# Designing a minibinder for a butterfly peptidoglycan recognition protein

How does a small protein hold on to a surface that is part open loop and part helix? Loops expose backbone groups that need hydrogen-bond partners, while the helices at this site mix charged side chains with greasy ones. A binder has to suit both with a single fold.

The target is a peptidoglycan recognition protein from Leptidea sinapis, or possibly one domain of it: MDSECGEVPLAWWGSDRPPNNPVPLEKPVYYVIIQHTVSPECYTDEECVHLLRKIREVHIIKRKFNDIGNSFYVASNGNIYEGAGWNVGRHTRGYNNKSIGISFIGDFRDKLPTDAALKSAQEFIMCHVDNRNIFGDYKLLGHYQVSNTTSPGHLLKELIQTWPNFSKTVE

The starting design is a 63-residue minibinder: MEEPYPAYRYSSLRADPATRRLYRITGLAYRDAAGRIVKRELNARLLTGPPAERVLRSLRIIP

Structure prediction before any mutation:
Amino acid sequence: MDSECGEVPLAWWGSDRPPNNPVPLEKPVYYVIIQHTVSPECYTDEECVHLLRKIREVHIIKRKFNDIGNSFYVASNGNIYEGAGWNVGRHTRGYNNKSIGISFIGDFRDKLPTDAALKSAQEFIMCHVDNRNIFGDYKLLGHYQVSNTTSPGHLLKELIQTWPNFSKTVE
Amino acid sequence: MEEPYPAYRYSSLRADPATRRLYRITGLAYRDAAGRIVKRELNARLLTGPPAERVLRSLRIIP
């Protein structure tokens, strides 16, 4: 099985660059951290691939990351794209080696992601819990709880508090 | 656009709120002639019992 929970593999969308994610995560992970890219949204595979390749370039060239920072990216059409995947990402200082970062593609400071994106993200998390890549008692956190940021935006920040396993405490 | 990319195998969960059912989906994905990702479902297996109910409850589809 090349894609465990429906994500588009990095090798498929990111063929313009070889993968450079050398450090596997220890699975299962205990933290799932929700954020957003603060970028335009994308609704077609072509738009999303183009945008993700640009984000990847910025991360590698300007930010000096090994590869794209978040573990998975959720598009407004409901597609989910593998970033760092099940390798240690660069999305949340102090948490990269014990978490996955799920970033909604878009700027959600003043609006929610689409219903398709929200449904897909929740099904994706549950799929990985079922596959034992995420602990059943994992903590769902918003990025704001573990970094100095307003991410994932105040509307999504409020919404994820209603999601399974949302934790008001980091520990 | 590049030539059609080879197929890859995928699995996923799909919850249907209208019927309150949970499915394990397996299939193939490929790039069509326009370069778009197309998924061909090969199997949709109904999941039942307490494990499926826990997922549906977590997704707020059942109480």
């Amino acid at each position: 099985m090349d894609s465990e929970c429906g994500e588009v593999p990095l090798a498929w969308w990111g063929s313009d660059r070889p993968p450079n994610n050398p450090v596997p995560l220890e699975k299962p992970v205990y933290y799932v951290i929700i954020q957003h890219t603060v970028s335009p949204e994308c609704y077609t595979d072509e738009e999303c691939v183009h945008l993700l390749r640009k984000i990847r370039e910025v991360h590698i060239i300007k930010r000096k990351f090994n590869d794209i920072g978040n573990s998975f990216y959720v598009a407004s059409n409901g597609n989910i794209y593998e970033g760092a995947g099940w390798n240690v990402g660069r999305h949340t200082r102090g948490y990269n080696n014990k978490s996955i970062g799920i970033s909604f593609i878009g700027d959600f400071r003043d609006k929610l992601p689409t219903d398709a994106a929200l449904k897909s993200a929740q099904e994706f998390i549950m799929c990985h819990v079922d596959n034992r890549n995420i602990f059943g008692d994992y903590k769902l956190l918003g990025h704001y709880q573990v970094s100095n940021t307003t991410s994932p935006g105040h509307l999504l920040k409020e919404l994820i508090q209603t999601w399974p396993n949302f934790s008001k405490t980091v520990e | 656009m590049e030539e059609p990319y080879p197929a890859y195998r995928y699995s996923s969960l799909r919850a249907d709120p209208a019927t309150r059912r949970l499915y394990r989906i397996t299939g193939l994905a490929y790039r069509d002639a326009a370069g778009r990702i197309v998924k061909r479902e090969l199997n949709a297996r109904l999941l039942t019992g307490p494990p499926a109910e826990r997922v549906l409850r977590s997704l707020r589809i059942i109480p």

All structures here are computed, and every verdict on binding is a prediction drawn from a modeled interface, with nothing measured.

In the starting model, the binder's first strand runs along the target's N-terminal loop. Its second and third strands reach the target's Trp12, Asp45 and Asp130, and its helix lies near the target's Met126 and Pro164. Each trial makes one mutation in the running best and is compared with it.

## Along the binder's strands

Trial 1 puts R9P into the first strand, and predicted affinity decreases sharply. The binder's Arg9 rests against the target's Met1 and makes backbone hydrogen bonds with Asp2 and Ser3. Proline has no amide hydrogen to donate, and its ring fits poorly in a paired strand. That probably explains why the variant cannot be placed on the target with confidence.

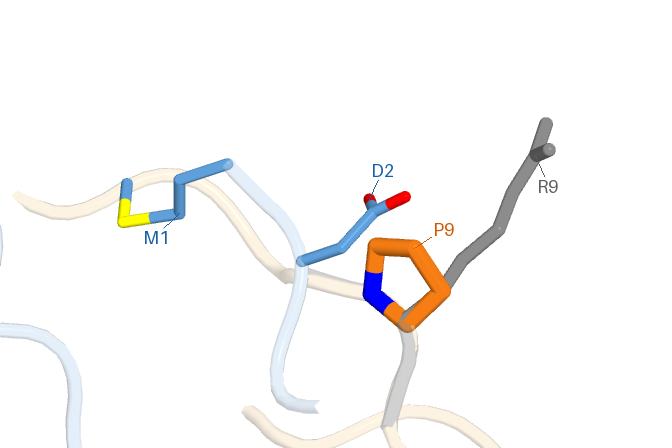
R9P beside the target's Met1 and Asp2, with the old side chain in gray, the new one in orange and target residues in blue. The close-ups each come from a single predicted structure, whose polar contacts are dashed; the text counts only contacts that most of the models share.

In trial 2, I25V in the second strand is predicted to be helpful. Neither isoleucine nor valine keeps up a contact with the target, so the contacts don't explain the gain. Valine keeps the branched shape that strands favor with one carbon fewer, and may sit better in the binder's own fold. The design with Val25 becomes the running best.

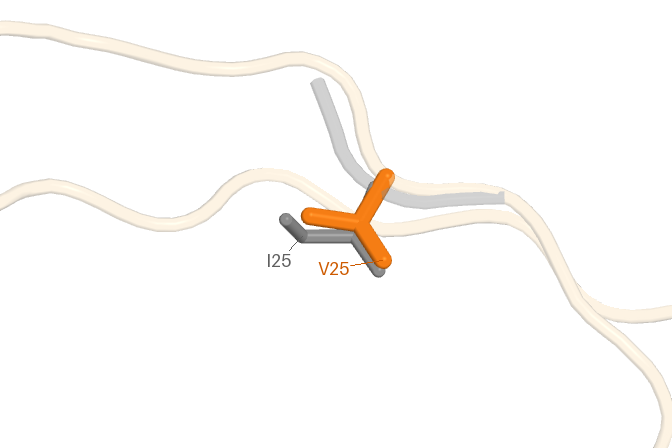
I25V, with no target residue close enough to be drawn.

K39R, in trial 3, is predicted to be harmless but no real help. From the third strand, the binder's Lys39 hydrogen-bonds to the backbone of the target's Gly6, and arginine does the same. Either long, positive side chain seems able to supply this bond. The running best keeps its lysine.

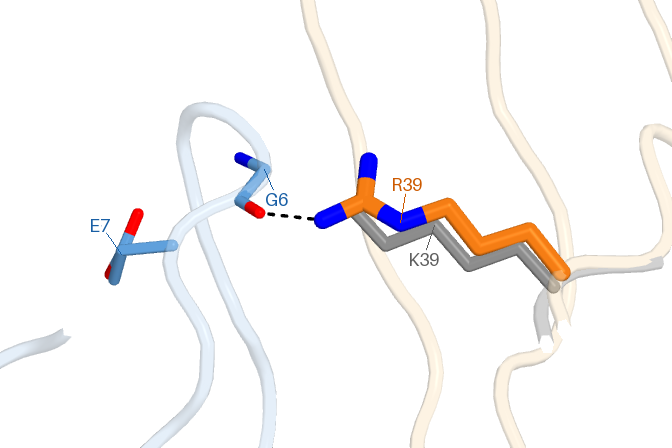
K39R with the target's Gly6 and Glu7.

Trial 4 tries A15G, for a predicted loss. The binder's Ala15, in the first strand, makes a backbone hydrogen bond to the target's Glu123, whereas glycine only grazes Lys119 and Glu123. Glycine has the same backbone groups but much more freedom to twist, so alanine's methyl may help hold them in position.

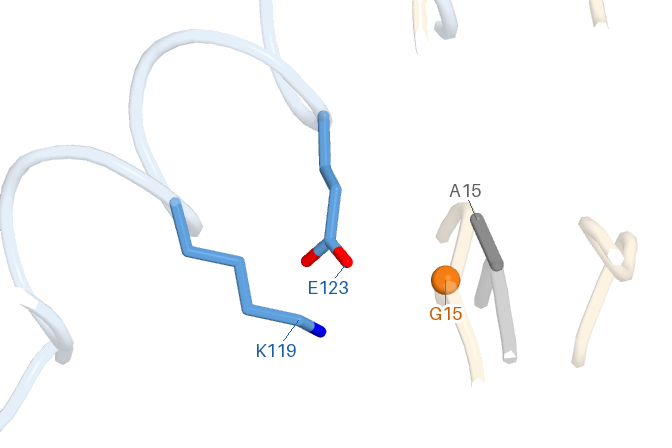
A15G next to the target's Lys119 and Glu123.

The mutation in trial 5 is R40V, and it is predicted to destabilize the complex severely. The binder's Arg40, in the third strand, has no lasting contact with the target, yet the valine variant yields no trustworthy binding pose. The cause is not visible in the contacts. Arginine might support the binder's fold, or its charge might suit the acidic residues of this site.

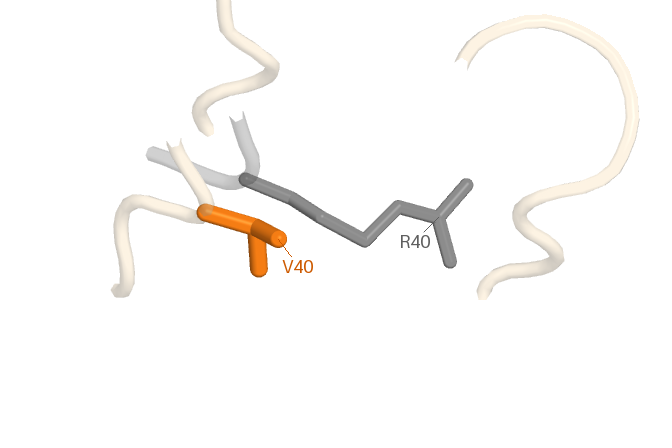
R40V, with no target residue near enough to show.

## The target's N-terminal loop and Trp12

With Y8R in trial 6, predicted affinity falls steeply. The binder's Tyr8, in the first strand, nestles against the target's Ser3, Pro9 and Trp12, and with arginine the model no longer settles on a convincing complex. A flat aromatic ring is a good partner for proline and tryptophan rings. A flexible, charged side chain is likely a poor substitute, even with acidic residues nearby.

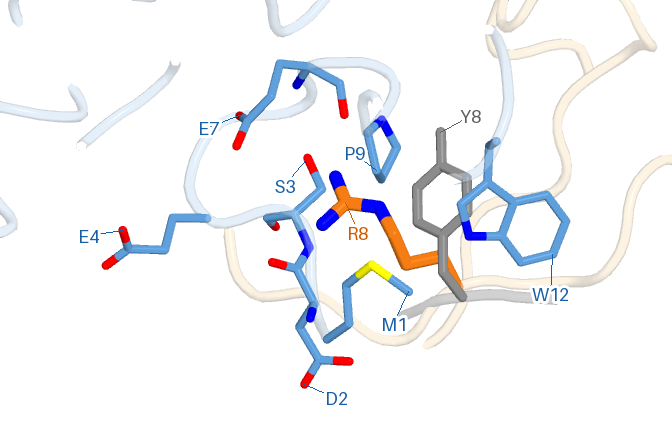
Y8R laid onto the earlier design's pose, among target residues including Ser3, Pro9 and Trp12.

Trial 7 brings S11R, a large predicted loss. The backbone of the binder's Ser11 pairs with that of the target's Ser3, Cys5 and Gly6, while the variant has no reliable pose. Arginine could in principle make the same backbone bonds, so size is the likelier problem. Chains that approach this closely leave little room for a long side chain.

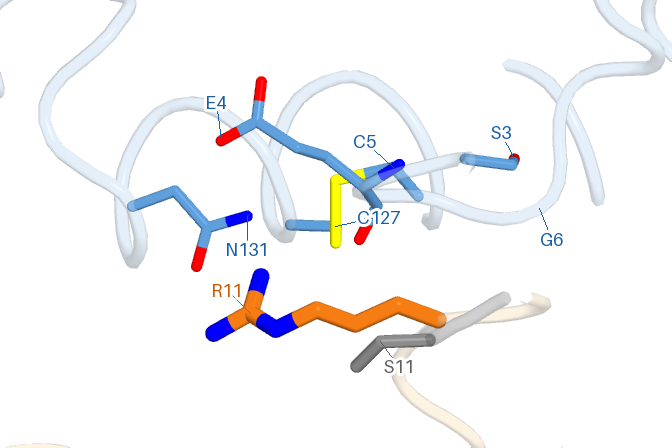
S11R overlaid on the earlier design's pose, with target residues including Ser3, Cys5, Gly6 and Cys127.

R31I, the second-strand mutation of trial 8, is predicted to be very harmful. The binder's Arg31 both lies against the target's Trp12 and hydrogen-bonds to its backbone. Isoleucine keeps the nonpolar contact but cannot make that bond.

The changes spread further. The binder's Ala7, Tyr10 and Pro17 come to touch the target's Trp12, Ser3 and Lys119, respectively. Meanwhile, the binder loses the hydrogen bonds from Arg24 to Asn131 and from Lys39 to Gly6, along with the contact from Ser58 to Pro164. The loss may therefore reflect a shift across the interface as well as the missing local bond.

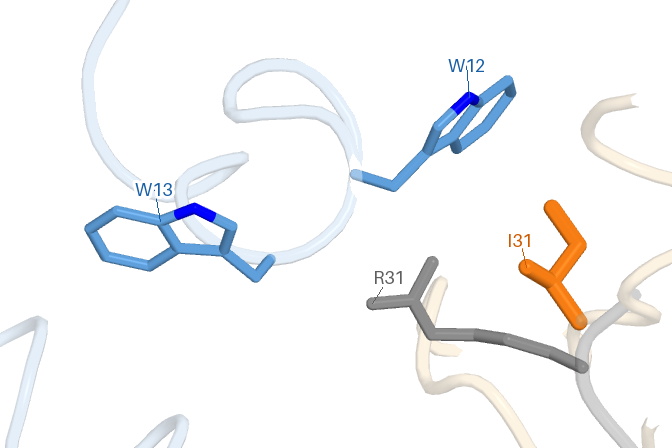
R31I with the target's Trp12 and Trp13.

## Opposite the target's Asp130

Trial 9 tests R24W, and predicted affinity decreases greatly. From the second strand, the binder's Arg24 forms a salt bridge with the target's Asp130 and a hydrogen bond with Asn131. Tryptophan is bulky and uncharged, so it cannot replace the salt bridge, and the variant's placement is uncertain.

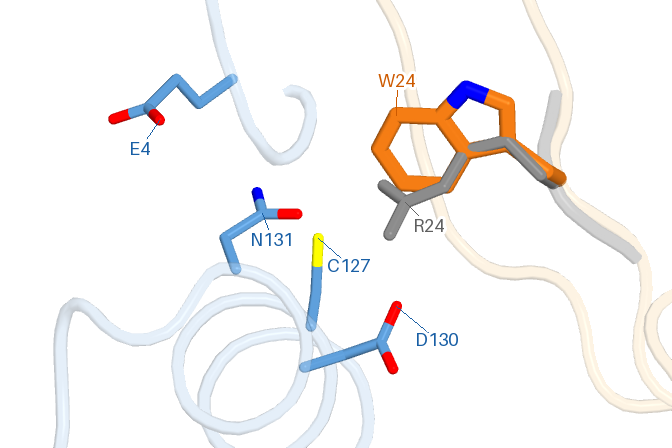
R24W placed on the earlier design's pose, near the target's Glu4, Cys127, Asp130 and Asn131.

R24A follows in trial 10 and is predicted to destabilize the complex heavily. Alanine has neither the reach nor the polar groups to engage the target's Asp130 and Asn131, and again no dependable pose emerges. Since a small side chain fares as poorly as a large one, the shared cause is probably the loss of arginine's charge and hydrogen bonding.

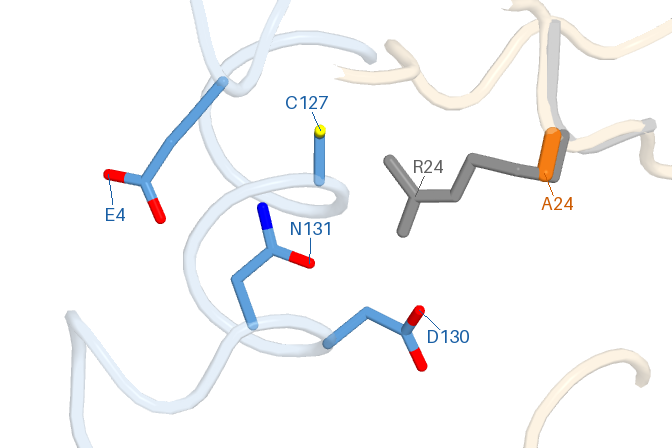
R24A on the earlier design's pose, with the target's Glu4, Cys127, Asp130 and Asn131.

## Around the target's Val8 and Trp12

In trial 11, P6S brings a large predicted loss. The binder's Pro6 sits in the loop before the first strand and only brushes the target's Trp12, yet the serine variant cannot be confidently positioned. So light a contact hardly accounts for this. Proline's rigidity may help line up the strand that follows.

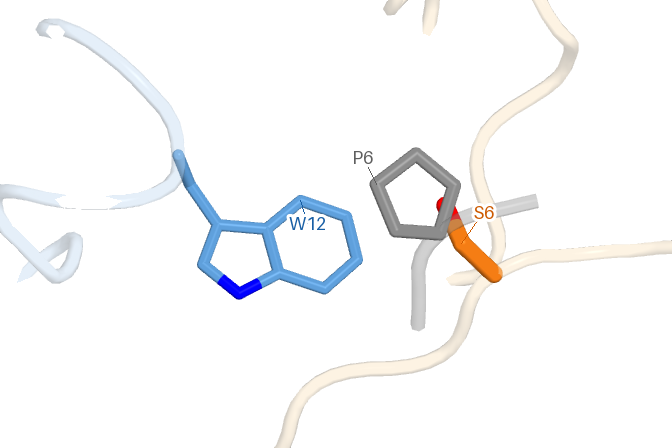
P6S superimposed on the earlier design's pose, beside the target's Trp12.

Trial 12 changes the same position with P6E, which is predicted to be very harmful. The faint contact with the target's Trp12 gives way to another unresolved complex. Glutamate adds negative charge near an acidic site, but neutral serine also does badly, so losing the proline ring is the simpler explanation for both.

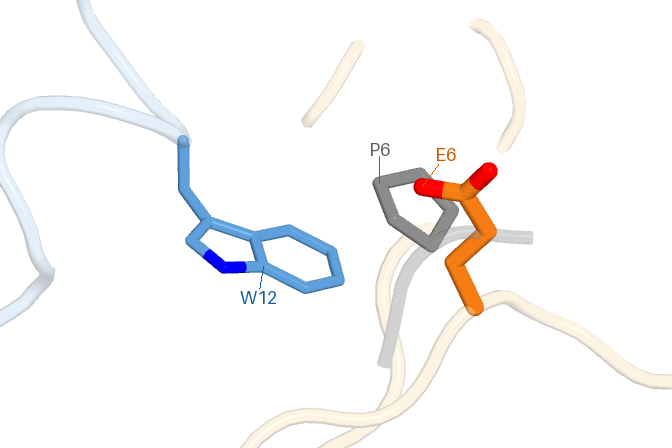
P6E laid onto the earlier design's pose, next to the target's Trp12.

For I37E in trial 13, predicted affinity drops a long way. The binder's Ile37, in the third strand, fits against the target's Val8 and Asp45, and the variant has no credible pose. Glutamate would take a nonpolar partner away from Val8 and put a negative charge beside Asp45. Either effect could contribute.

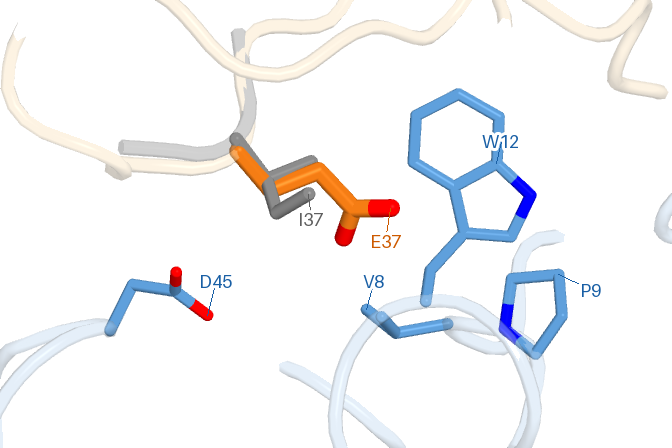
I37E overlaid on the earlier design's pose, with the target's Val8, Pro9, Trp12 and Asp45.

## The Asp130 helix and the binder's opening loop

Trial 14 makes R24K, and predicted affinity decreases. Lysine preserves both the salt bridge with the target's Asp130 and the hydrogen bond with Asn131. Elsewhere, the binder's Tyr8 picks up contact with the target's Met1, and its Arg31 loses the bond to the backbone of Trp12.

The loss is milder than with tryptophan or alanine, which suggests that positive charge does much of the work at position 24. Arginine's longer reach and broad, flat tip may give it the better geometry.

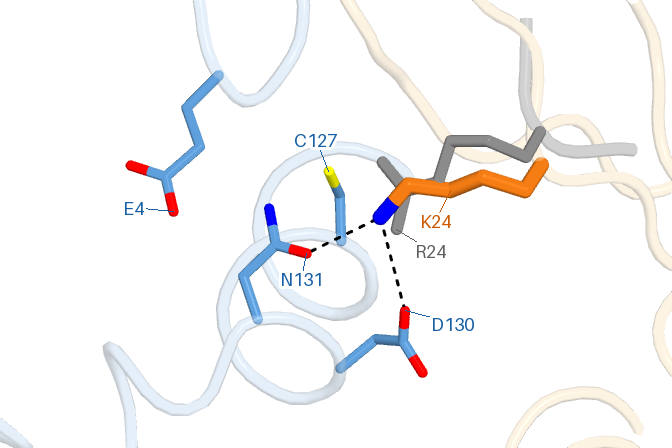
R24K with the target's Glu4, Cys127, Asp130 and Asn131.

A7G, in trial 15, leaves predicted affinity essentially unchanged. The binder's Ala7, in the opening loop, just skims the target's Trp12, and glycine makes no persistent contact. This methyl group appears dispensable, although the position lies between the sensitive Pro6 and Tyr8. Ala7 stays in the running best.

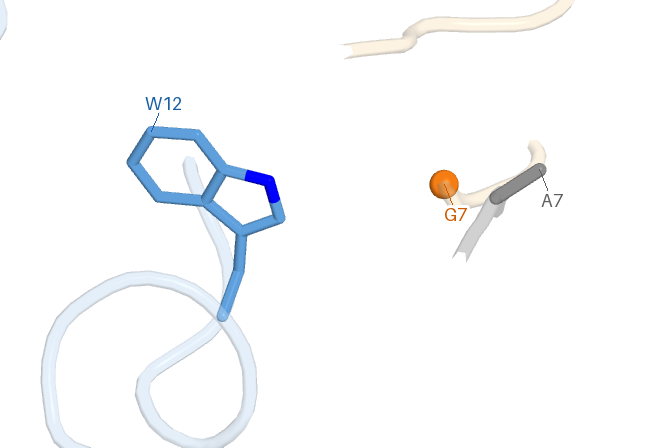
A7G near the target's Trp12.

## The binder's third strand and the target's Glu123

Trial 16 introduces L46P in the third strand, and it is predicted to stabilize the complex greatly. Neither leucine nor proline is in steady contact with the target, but contacts change elsewhere. The binder's Ala15 now presses against the target's Glu123, Arg24 adds a hydrogen bond to the backbone of Cys127, and Pro51 meets Met126. The binder's Arg31 and Arg60 give up their bonds to the backbones of the target's Trp12 and Thr162.

Proline may stiffen or reshape the stretch leading to the binder's helix, seating the binder better against the target's helix. Unlike position 9, this position has no backbone bonds to the target for proline to disrupt. The variant, which also carries Val25, becomes the running best.

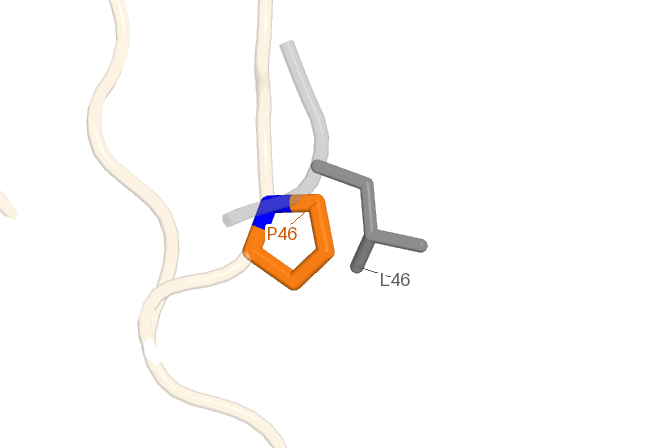
L46P, with no target residue within drawing range.

In trial 17, A15V is predicted to be harmful. In the running best, the binder's Ala15 makes backbone hydrogen bonds to the target's Lys119 and Glu123 and sits snugly against Glu123. Valine keeps no regular contact at all.

The binder's Leu13 and Pro51 also part from the target's Met126, and Ser58 loses its hydrogen bond to Gln122. New contacts, from the binder's Thr26 to Met1, Ser58 to Met126 and Leu59 to Glu123, apparently do not compensate. Taken with the glycine trial on an earlier design, this suggests that position 15 needs some backbone restraint but has little room for branching.

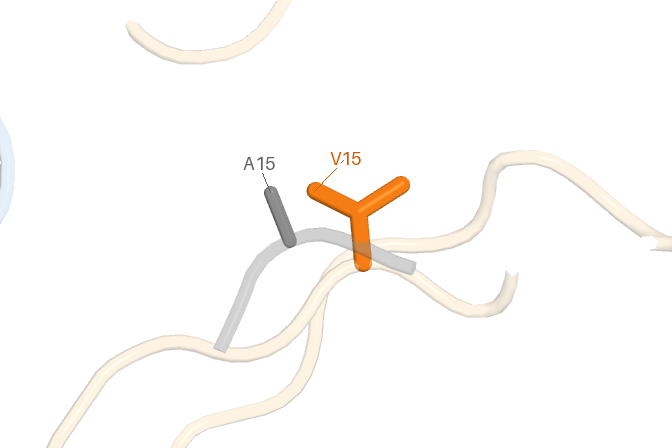
A15V, with the old binder laid onto the new pose and no target residue close enough to be drawn.

## The complex as a whole

The best design overall comes from trial 16 and carries I25V and L46P. It has a confidently modeled interface and is predicted to bind far better than the start, although neither mutated residue makes a steady contact with the target.

Its sequence is: MEEPYPAYRYSSLRADPATRRLYRVTGLAYRDAAGRIVKRELNARPLTGPPAERVLRSLRIIP

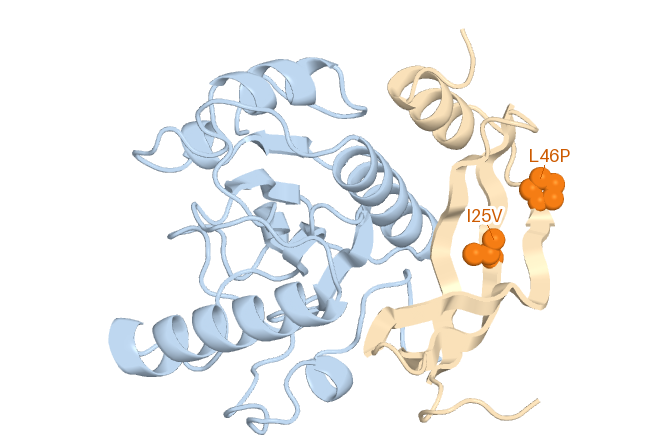
The whole final complex, with the target in pale blue, the binder in pale orange and the side chains that differ from the start as orange spheres.

## What this target wants from a binder

Along the target's N-terminal loop, the predictions favor a strand that pairs through its backbone, with an amide hydrogen available at binder position 9 and a small side chain at 11. Around the target's Val8, Pro9 and Trp12, they favor an aromatic ring at binder position 8, a nonpolar side chain at 37 and arginine over isoleucine at 31. Lysine or arginine at 39 can serve the backbone of the target's Gly6.

On the helical side, they favor a positive charge at binder position 24, preferably arginine, facing the target's Asp130 and Asn131. Alanine at 15 suits the target's Lys119 and Glu123. The binder's Leu13, Pro51 and Val55 give the target's Met126 nonpolar partners in the final model, though no trial tests them directly.

The changes to avoid, according to the predictions, are proline at binder position 9, arginine at 8 or 11, an acid at 37, an uncharged residue at 24, and glycine or valine at 15. The predictions also favor keeping Pro6 and Arg40 and adopting Val25 and Pro46, so residues with little or no target contact deserve attention alongside those at the interface.